Target, the glucose-like IIB component of a bacterial PTS system: MNYESLAETILHFIGGKENVKEITYCATRLRFTLVDDSKANTATLNATKGVKGVLCRGGQYQIVIGWDVGNVYKEIIRIGNFDAVNWFQ

Starting antibody Fv: VH: EVQLQQSGAELVKPGASVKLSCTASGFTVTDFSMHWVKQRPEQGLEWIGRIFASLGTIKYDPKFQGKATITADTSSNAAYLQLSSLTSEDTAVYFCARDDNLGEYWGQGTLVTVSS VL: DIVLTQSPASLAVSLGQRATISCRASESLDQGGIDELHWYQQKPGQPPKLLIYRASNLDSGIPTRFSGSGSRTDFTLTINPVEADDVATYYCQQDVSYSYAFGGGTKLEIK

Predicted structure:
Amino acid sequence: MNYESLAETILHFIGGKENVKEITYCATRLRFTLVDDSKANTATLNATKGVKGVLCRGGQYQIVIGWDVGNVYKEIIRIGNFDAVNWFQ
Amino acid sequence: EVQLQQSGAELVKPGASVKLSCTASGFTVTDFSMHWVKQRPEQGLEWIGRIFASLGTIKYDPKFQGKATITADTSSNAAYLQLSSLTSEDTAVYFCARDDNLGEYWGQGTLVTVSS
Amino acid sequence: DIVLTQSPASLAVSLGQRATISCRASESLDQGGIDELHWYQQKPGQPPKLLIYRASNLDSGIPTRFSGSGSRTDFTLTINPVEADDVATYYCQQDVSYSYAFGGGTKLEIK
Repeated sequence: MNYESLAETILHFIGGKENVKEITYCATRLRFTLVDDSKANTATLNATKGVKGVLCRGGQYQIVIGWDVGNVYKEIIRIGNFDAVNWFQ
Repeated sequence: EVQLQQSGAELVKPGASVKLSCTASGFTVTDFSMHWVKQRPEQGLEWIGRIFASLGTIKYDPKFQGKATITADTSSNAAYLQLSSLTSEDTAVYFCARDDNLGEYWGQGTLVTVSS
Repeated sequence: DIVLTQSPASLAVSLGQRATISCRASESLDQGGIDELHWYQQKPGQPPKLLIYRASNLDSGIPTRFSGSGSRTDFTLTINPVEADDVATYYCQQDVSYSYAFGGGTKLEIK
């Protein structure tokens, strides 16, 4: 169990790579804009070790991680091959 | 309930291949990280590798690259470990496990004996 | 690759006493302020069982007499008090940077 494992779980249970329009993060939260909010499994995400909460607010699907959110974000970007933020480029 | 049922003991000859199965119940095997672990008689645990099939991620310990092939299949709801070019060093119990941020579950282990 | 070294290889402890098991890593296991070091118990003829994740967090259903401490490269599993049910081999395990590895194990016996 590590940041890769947490990122995989999050990415799968928000509906997979194809369900993500946009991803960003703040100090403690991942912030997703999803293609179809109904594909996200909120109950499973709330039960996930390392997830402190899940909420929908302001048109975003938000996952509360904590101070280590940046590490989870980087793994999600790598695993999902997203172009939103490429911290190596 | 979540369970992992592994295939039965194997007695195989050196140079052959064997394919072990790990069938999941209570969850879909491709939705989680599935691991394989080797334990030789009276020895410690060695991680072989893992697969998260729905995301297309697979990793091996360098010791097992070329020796082990891990797959998973939705239709059978099983993960598989194939071992090639068997030698006496491959005689061990092989465990499958689901180990992630939602839980930890282990199969009962499969004994593989490589004997001429 | 990160090497985990456990000590001692075996340990005999009287019932009711404290058992202390060490795990030392060749590189820091800290990932973003969190140590990715986990402890497993394995009883003869059984698969391993997770006790502690991320250095100090008890897994669900694990008795509070198990505790984990340490950081970066030096980690300790403590069993206090030791009970007869604790006869097992204990493994540390790390999964930093996509590299999963187990320590060599520590066999606990009751003397």

The site covers the target's N-terminal M1 and N2, the helix from Y3 to F13, the stretch from T44 to G50, and nearby W67, D68 and N71. Numbering runs sequentially along each chain; antibody residues are marked VH or VL, and unmarked residues are the target's. All structures are models, so every binding effect is a prediction, not a measurement. Each step mutates the incumbent, the leading design at that point.

What follows from N to W at VH position 101 (CDR-H3), with E to D at VL position 36 (CDR-L1)?

Prediction: The variant ranks far worse, and the starting design stays. VH N101 sits among M1, L6, T48 and K49, hydrogen bonding to S5 and the L6 and K49 backbones, while VL E36 rests against N2. The variant cannot be placed reliably, so neither mutation can be singled out.

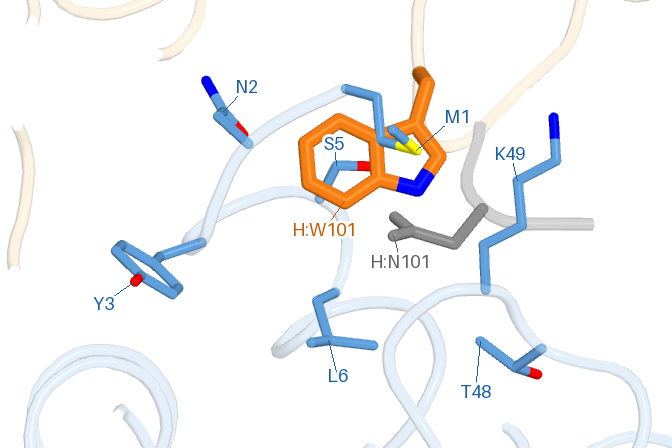
VH N101W, overlaid on the earlier pose near M1, S5, L6 and K49, with the old side chain gray, the new orange and the target blue. Each close-up shows one of several predicted models, with close polar atoms joined by dashes; the text goes by what most predictions agree on, which may be fewer bonds.

What if N to W at VH position 101 comes with Y to G at VL position 98 (CDR-L3)?

Prediction: Predicted affinity rises, and both mutations are carried forward. VH W101 keeps the S5 hydrogen bond and the backbone pairing with K49, lies against M1, N2, S5 and L6, and bonds to the N2 backbone. VL G98 gives up tyrosine's contact with E75 and only grazes E4. The large indole may fill the site better, though this step cannot divide the credit.

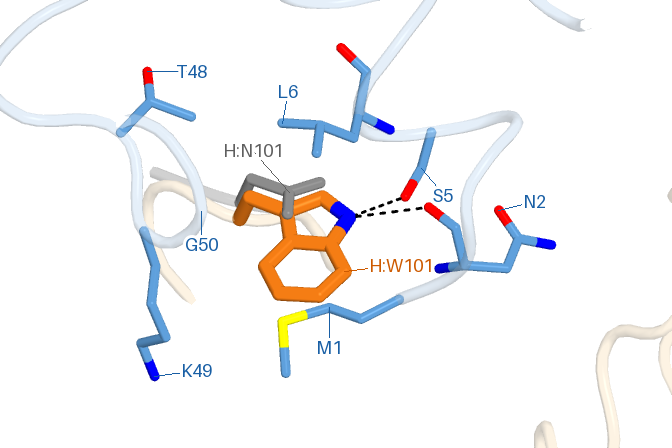
VH N101W among M1, N2, S5, L6 and K49.

How do G to D at VL position 32 and E to D at VL position 36, both in CDR-L1, fare?

Prediction: The modelled interaction gets weaker, so the incumbent stays. VL D32 still hydrogen bonds to N71, as glycine's backbone did, and VL D36 still meets N2. Elsewhere, VH D31 loses its bond to H12. Losing glycine's flexibility or shortening the acid could be responsible.

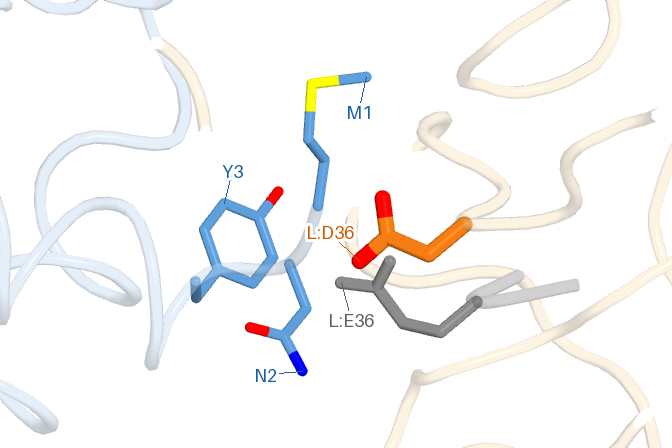
VL E36D beside M1, N2 and Y3.

What does D to I at VH position 99 (CDR-H3) do?

Prediction: Predicted affinity increases, and VH I99 joins the incumbent. The aspartate only brushes M1, and isoleucine makes no lasting target contact, so contacts do not explain the gain. Removing a poorly paired charge or supporting the loop's shape might.

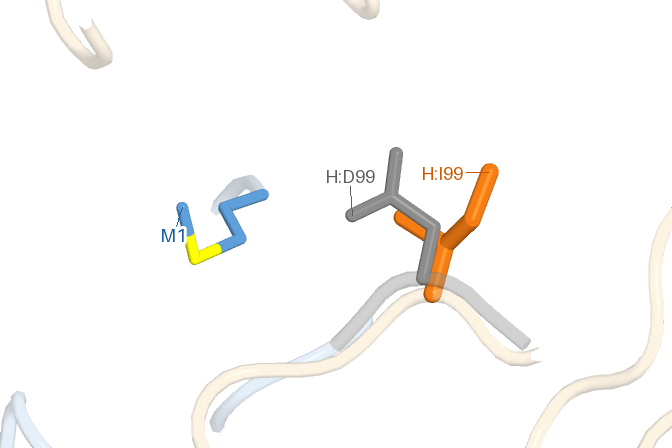
VH D99I near M1.

What is the effect of F to L at VH position 52 (CDR-H2)?

Prediction: This ranks worse, and phenylalanine stays. Its ring spans E8 and H12 on the helix, whereas leucine reaches only E8. The VH S54 hydrogen bond to H12 also goes. A broad aromatic face seems better suited to the histidine.

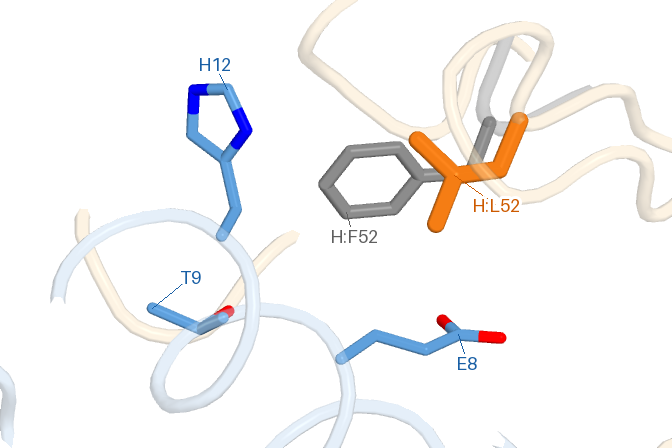
VH F52L facing E8, T9 and H12.

And L to P at VH position 102 (CDR-H3)?

Prediction: Predicted affinity falls, and the mutation is dropped. Leucine covers T44, A47 and T48, while proline touches T9 and T44. Its short, rigid ring probably fits this patch less well, despite a new hydrogen bond from VH D100 to T9.

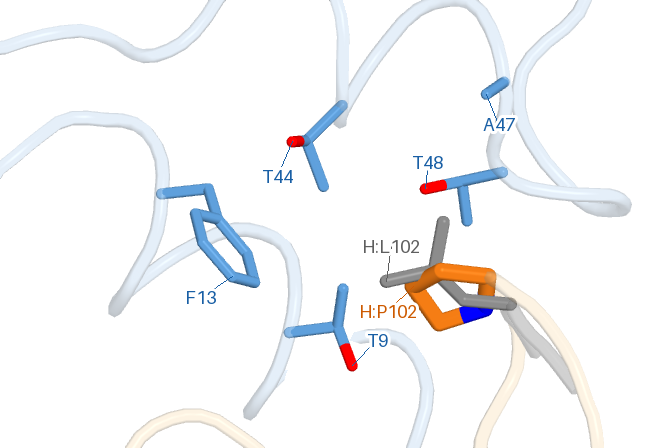
VH L102P near T9, T44, A47 and T48.

What comes of R to T at VH position 50 with F to L at VH position 52, both in CDR-H2?

Prediction: The pair ranks far worse and is discarded. No dependable pose emerges. In the incumbent, VH R50 forms salt bridges with E4 and E8, which short, neutral threonine cannot supply. That loss plausibly compounds the cost of removing the VH F52 ring.

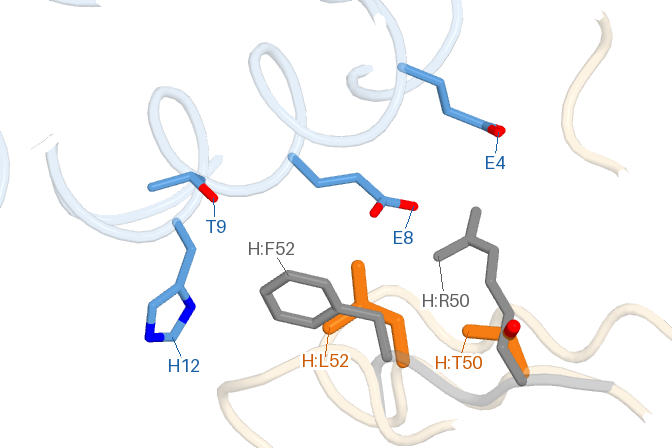
VH R50T and F52L, overlaid on the earlier pose near E4, E8 and H12.

How about F to L at VH position 52 with E to K at VL position 36?

Prediction: The ranking is far worse, leaving the incumbent in place. Again the complex cannot be modelled with confidence. Leucine alone costs less, suggesting that reversing the charge beside N2 adds to the damage.

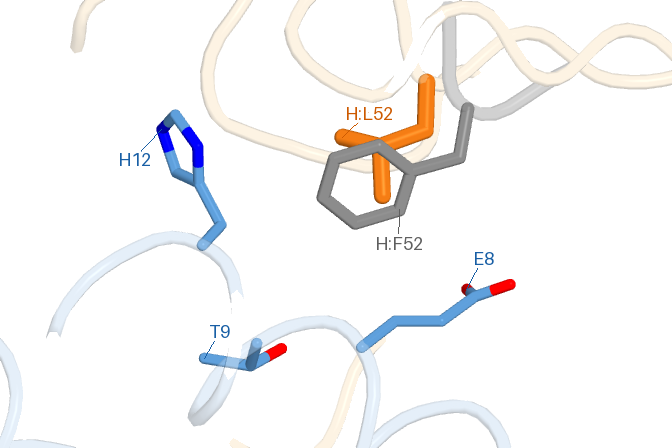
VH F52L beside E8, T9 and H12.

What happens with E to D at VH position 104 (CDR-H3)?

Prediction: Predicted affinity is essentially unchanged, and glutamate stays. Neither acid engages the target consistently, and shortening the side chain preserves its charge.

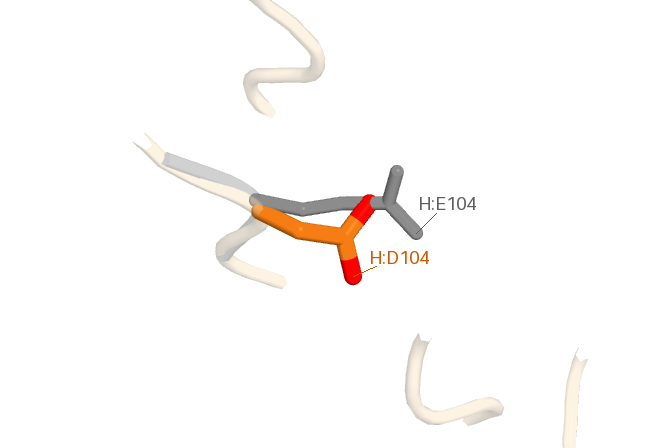
VH E104D, with no target residue close enough to draw.

How does D to F at VH position 31 (CDR-H1) combine with R to A at VH position 50?

Prediction: The modelled interaction gets much weaker, and neither is kept. VH F31 still lies against H12 but cannot replace aspartate's hydrogen bond, while VH A50 abandons the salt bridges to E4 and E8. Both remove polar pairings with the helix, so either could contribute.

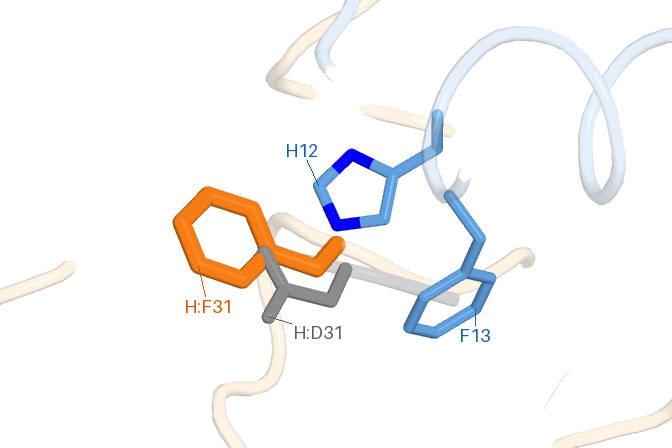
VH D31F next to H12 and F13.

What results from L to I at VH position 102 with I to V at VL position 34 (CDR-L1)?

Prediction: Predicted affinity rises, and both enter the incumbent. VH I102 keeps T48 but lets go of T44 and A47. The smaller VL V34 retains W67 and adds Y3, which also gains contacts from VL R54 and the VL G32 backbone. A closer fit around Y3 may explain the gain, but neither mutation is tested alone.

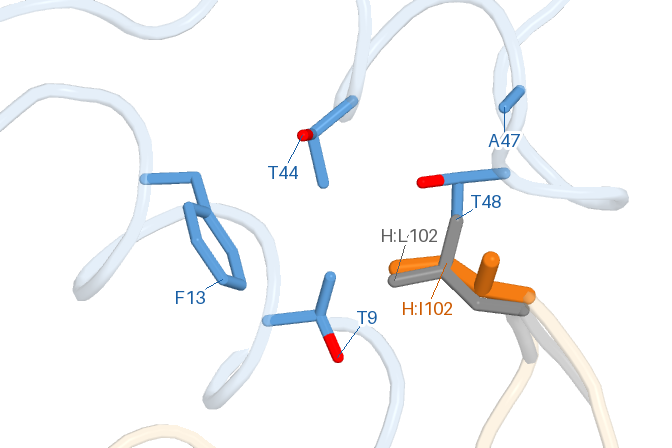
VH L102I near F13, T44, A47 and T48.

What does L to Q at VH position 55 (CDR-H2) bring?

Prediction: Predicted affinity decreases sharply, so leucine stays. It nestles against E8 and H12, whereas glutamine only skims E8, L11 and I79. This spot apparently favors a nonpolar side chain over an amide that finds no hydrogen-bond partner.

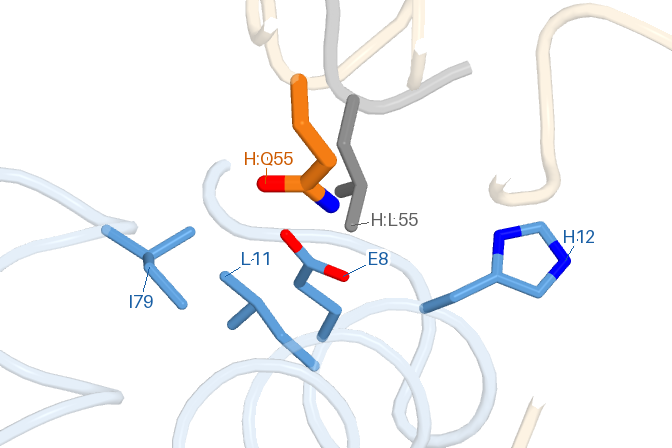
VH L55Q near E8, L11, H12 and I79.

What if W goes back to N at VH position 101, and G back to Y at VL position 98?

Prediction: The variant ranks far worse, and the incumbent holds. VH N101 still bonds to S5 and K49 and regains the L6 backbone bond, but loses N2. VL Y98 leans against N2 and E4, evidently without compensating.

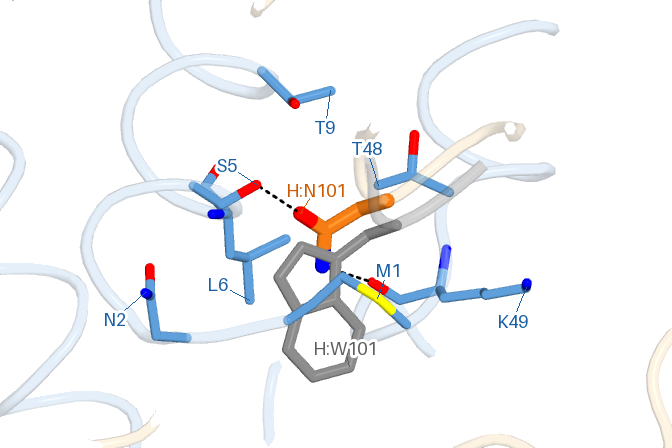
VH W101N among M1, N2, S5, L6 and K49.

And W to N at VH position 101 alone?

Prediction: Predicted affinity falls steeply, so tryptophan remains. Asparagine keeps hydrogen bonds to S5 and K49 but no longer covers M1 or N2, and H12 loses contact with VH D31 and VH F52. This isolates the value of VH W101, whose bulk probably helps seat the whole interface.

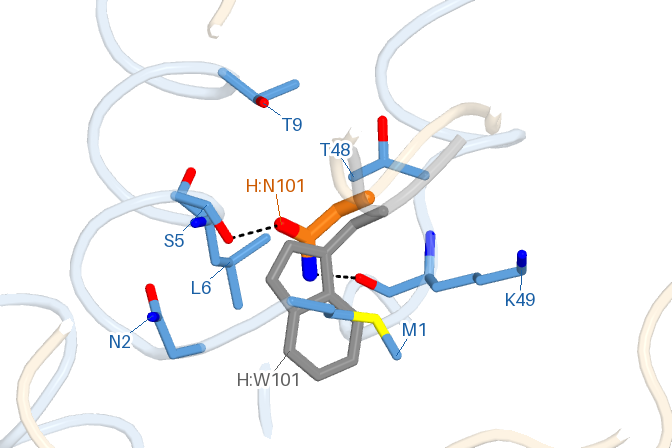
VH W101N near M1, N2, S5 and K49.

What about F to L at VH position 32 (CDR-H1) with S to F at VH position 54 (CDR-H2)?

Prediction: The modelled interaction gets weaker, and both are dropped. VH L32 still touches F13. VH F54 reaches H12 and G16, where serine had only a glancing contact with H12. However, VH F52 loses H12, VH L55 loses E8 and VH I102 loses T48. The new ring may crowd its neighbors, though the smaller VH L32 could also matter.

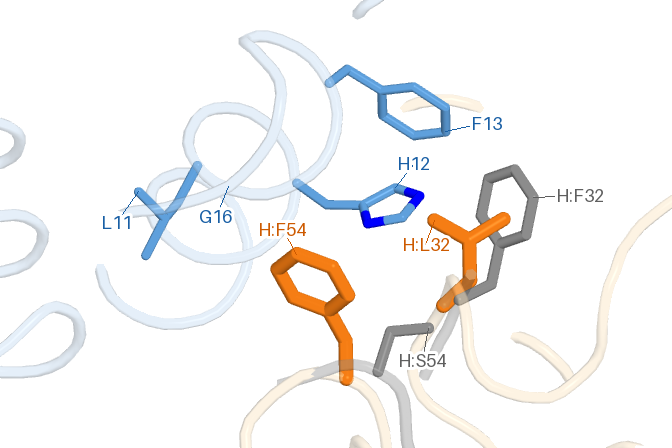
VH F32L and S54F near H12, F13 and G16.

The best design overall comes from step 11 and ranks far better than the start, with a confidently modelled interface. It carries VH I99, W101 and I102, plus VL V34 and G98.

Final sequence: VH: EVQLQQSGAELVKPGASVKLSCTASGFTVTDFSMHWVKQRPEQGLEWIGRIFASLGTIKYDPKFQGKATITADTSSNAAYLQLSSLTSEDTAVYFCARIDWIGEYWGQGTLVTVSS VL: DIVLTQSPASLAVSLGQRATISCRASESLDQGGVDELHWYQQKPGQPPKLLIYRASNLDSGIPTRFSGSGSRTDFTLTINPVEADDVATYYCQQDVSGSYAFGGGTKLEIK

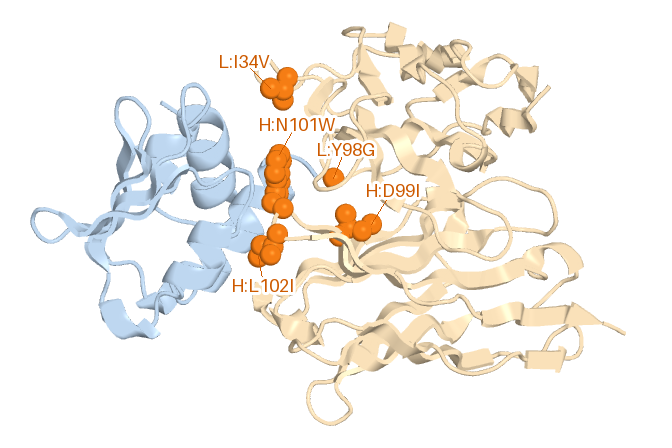
The final complex, target pale blue and antibody pale orange, with side chains that differ from the start as orange spheres.

For this target, the predictions favor a large aromatic at VH 101, lying between the N-terminus and K49. Along the helix, they favor arginine at VH 50 for E4 and E8, an aromatic ring at VH 52 and a nonpolar side chain at VH 55 against E8 and H12, and a hydrogen-bond partner for H12 at VH 31. Isoleucine is preferred to aspartate at VH 99. Branched nonpolar residues suit VH 102 by T48 and, tentatively, VL 34 by Y3 and W67. VL H38 and VL D95 hold the M1 backbone and VL D59 pairs with K49, though none is varied here.

The predictions argue against shrinking VH 101 or VH 52, glutamine at VH 55 and proline at VH 102. On the less certain evidence of paired mutations, they also discourage removing VH R50, altering VL E36 and adding bulk at VH 54.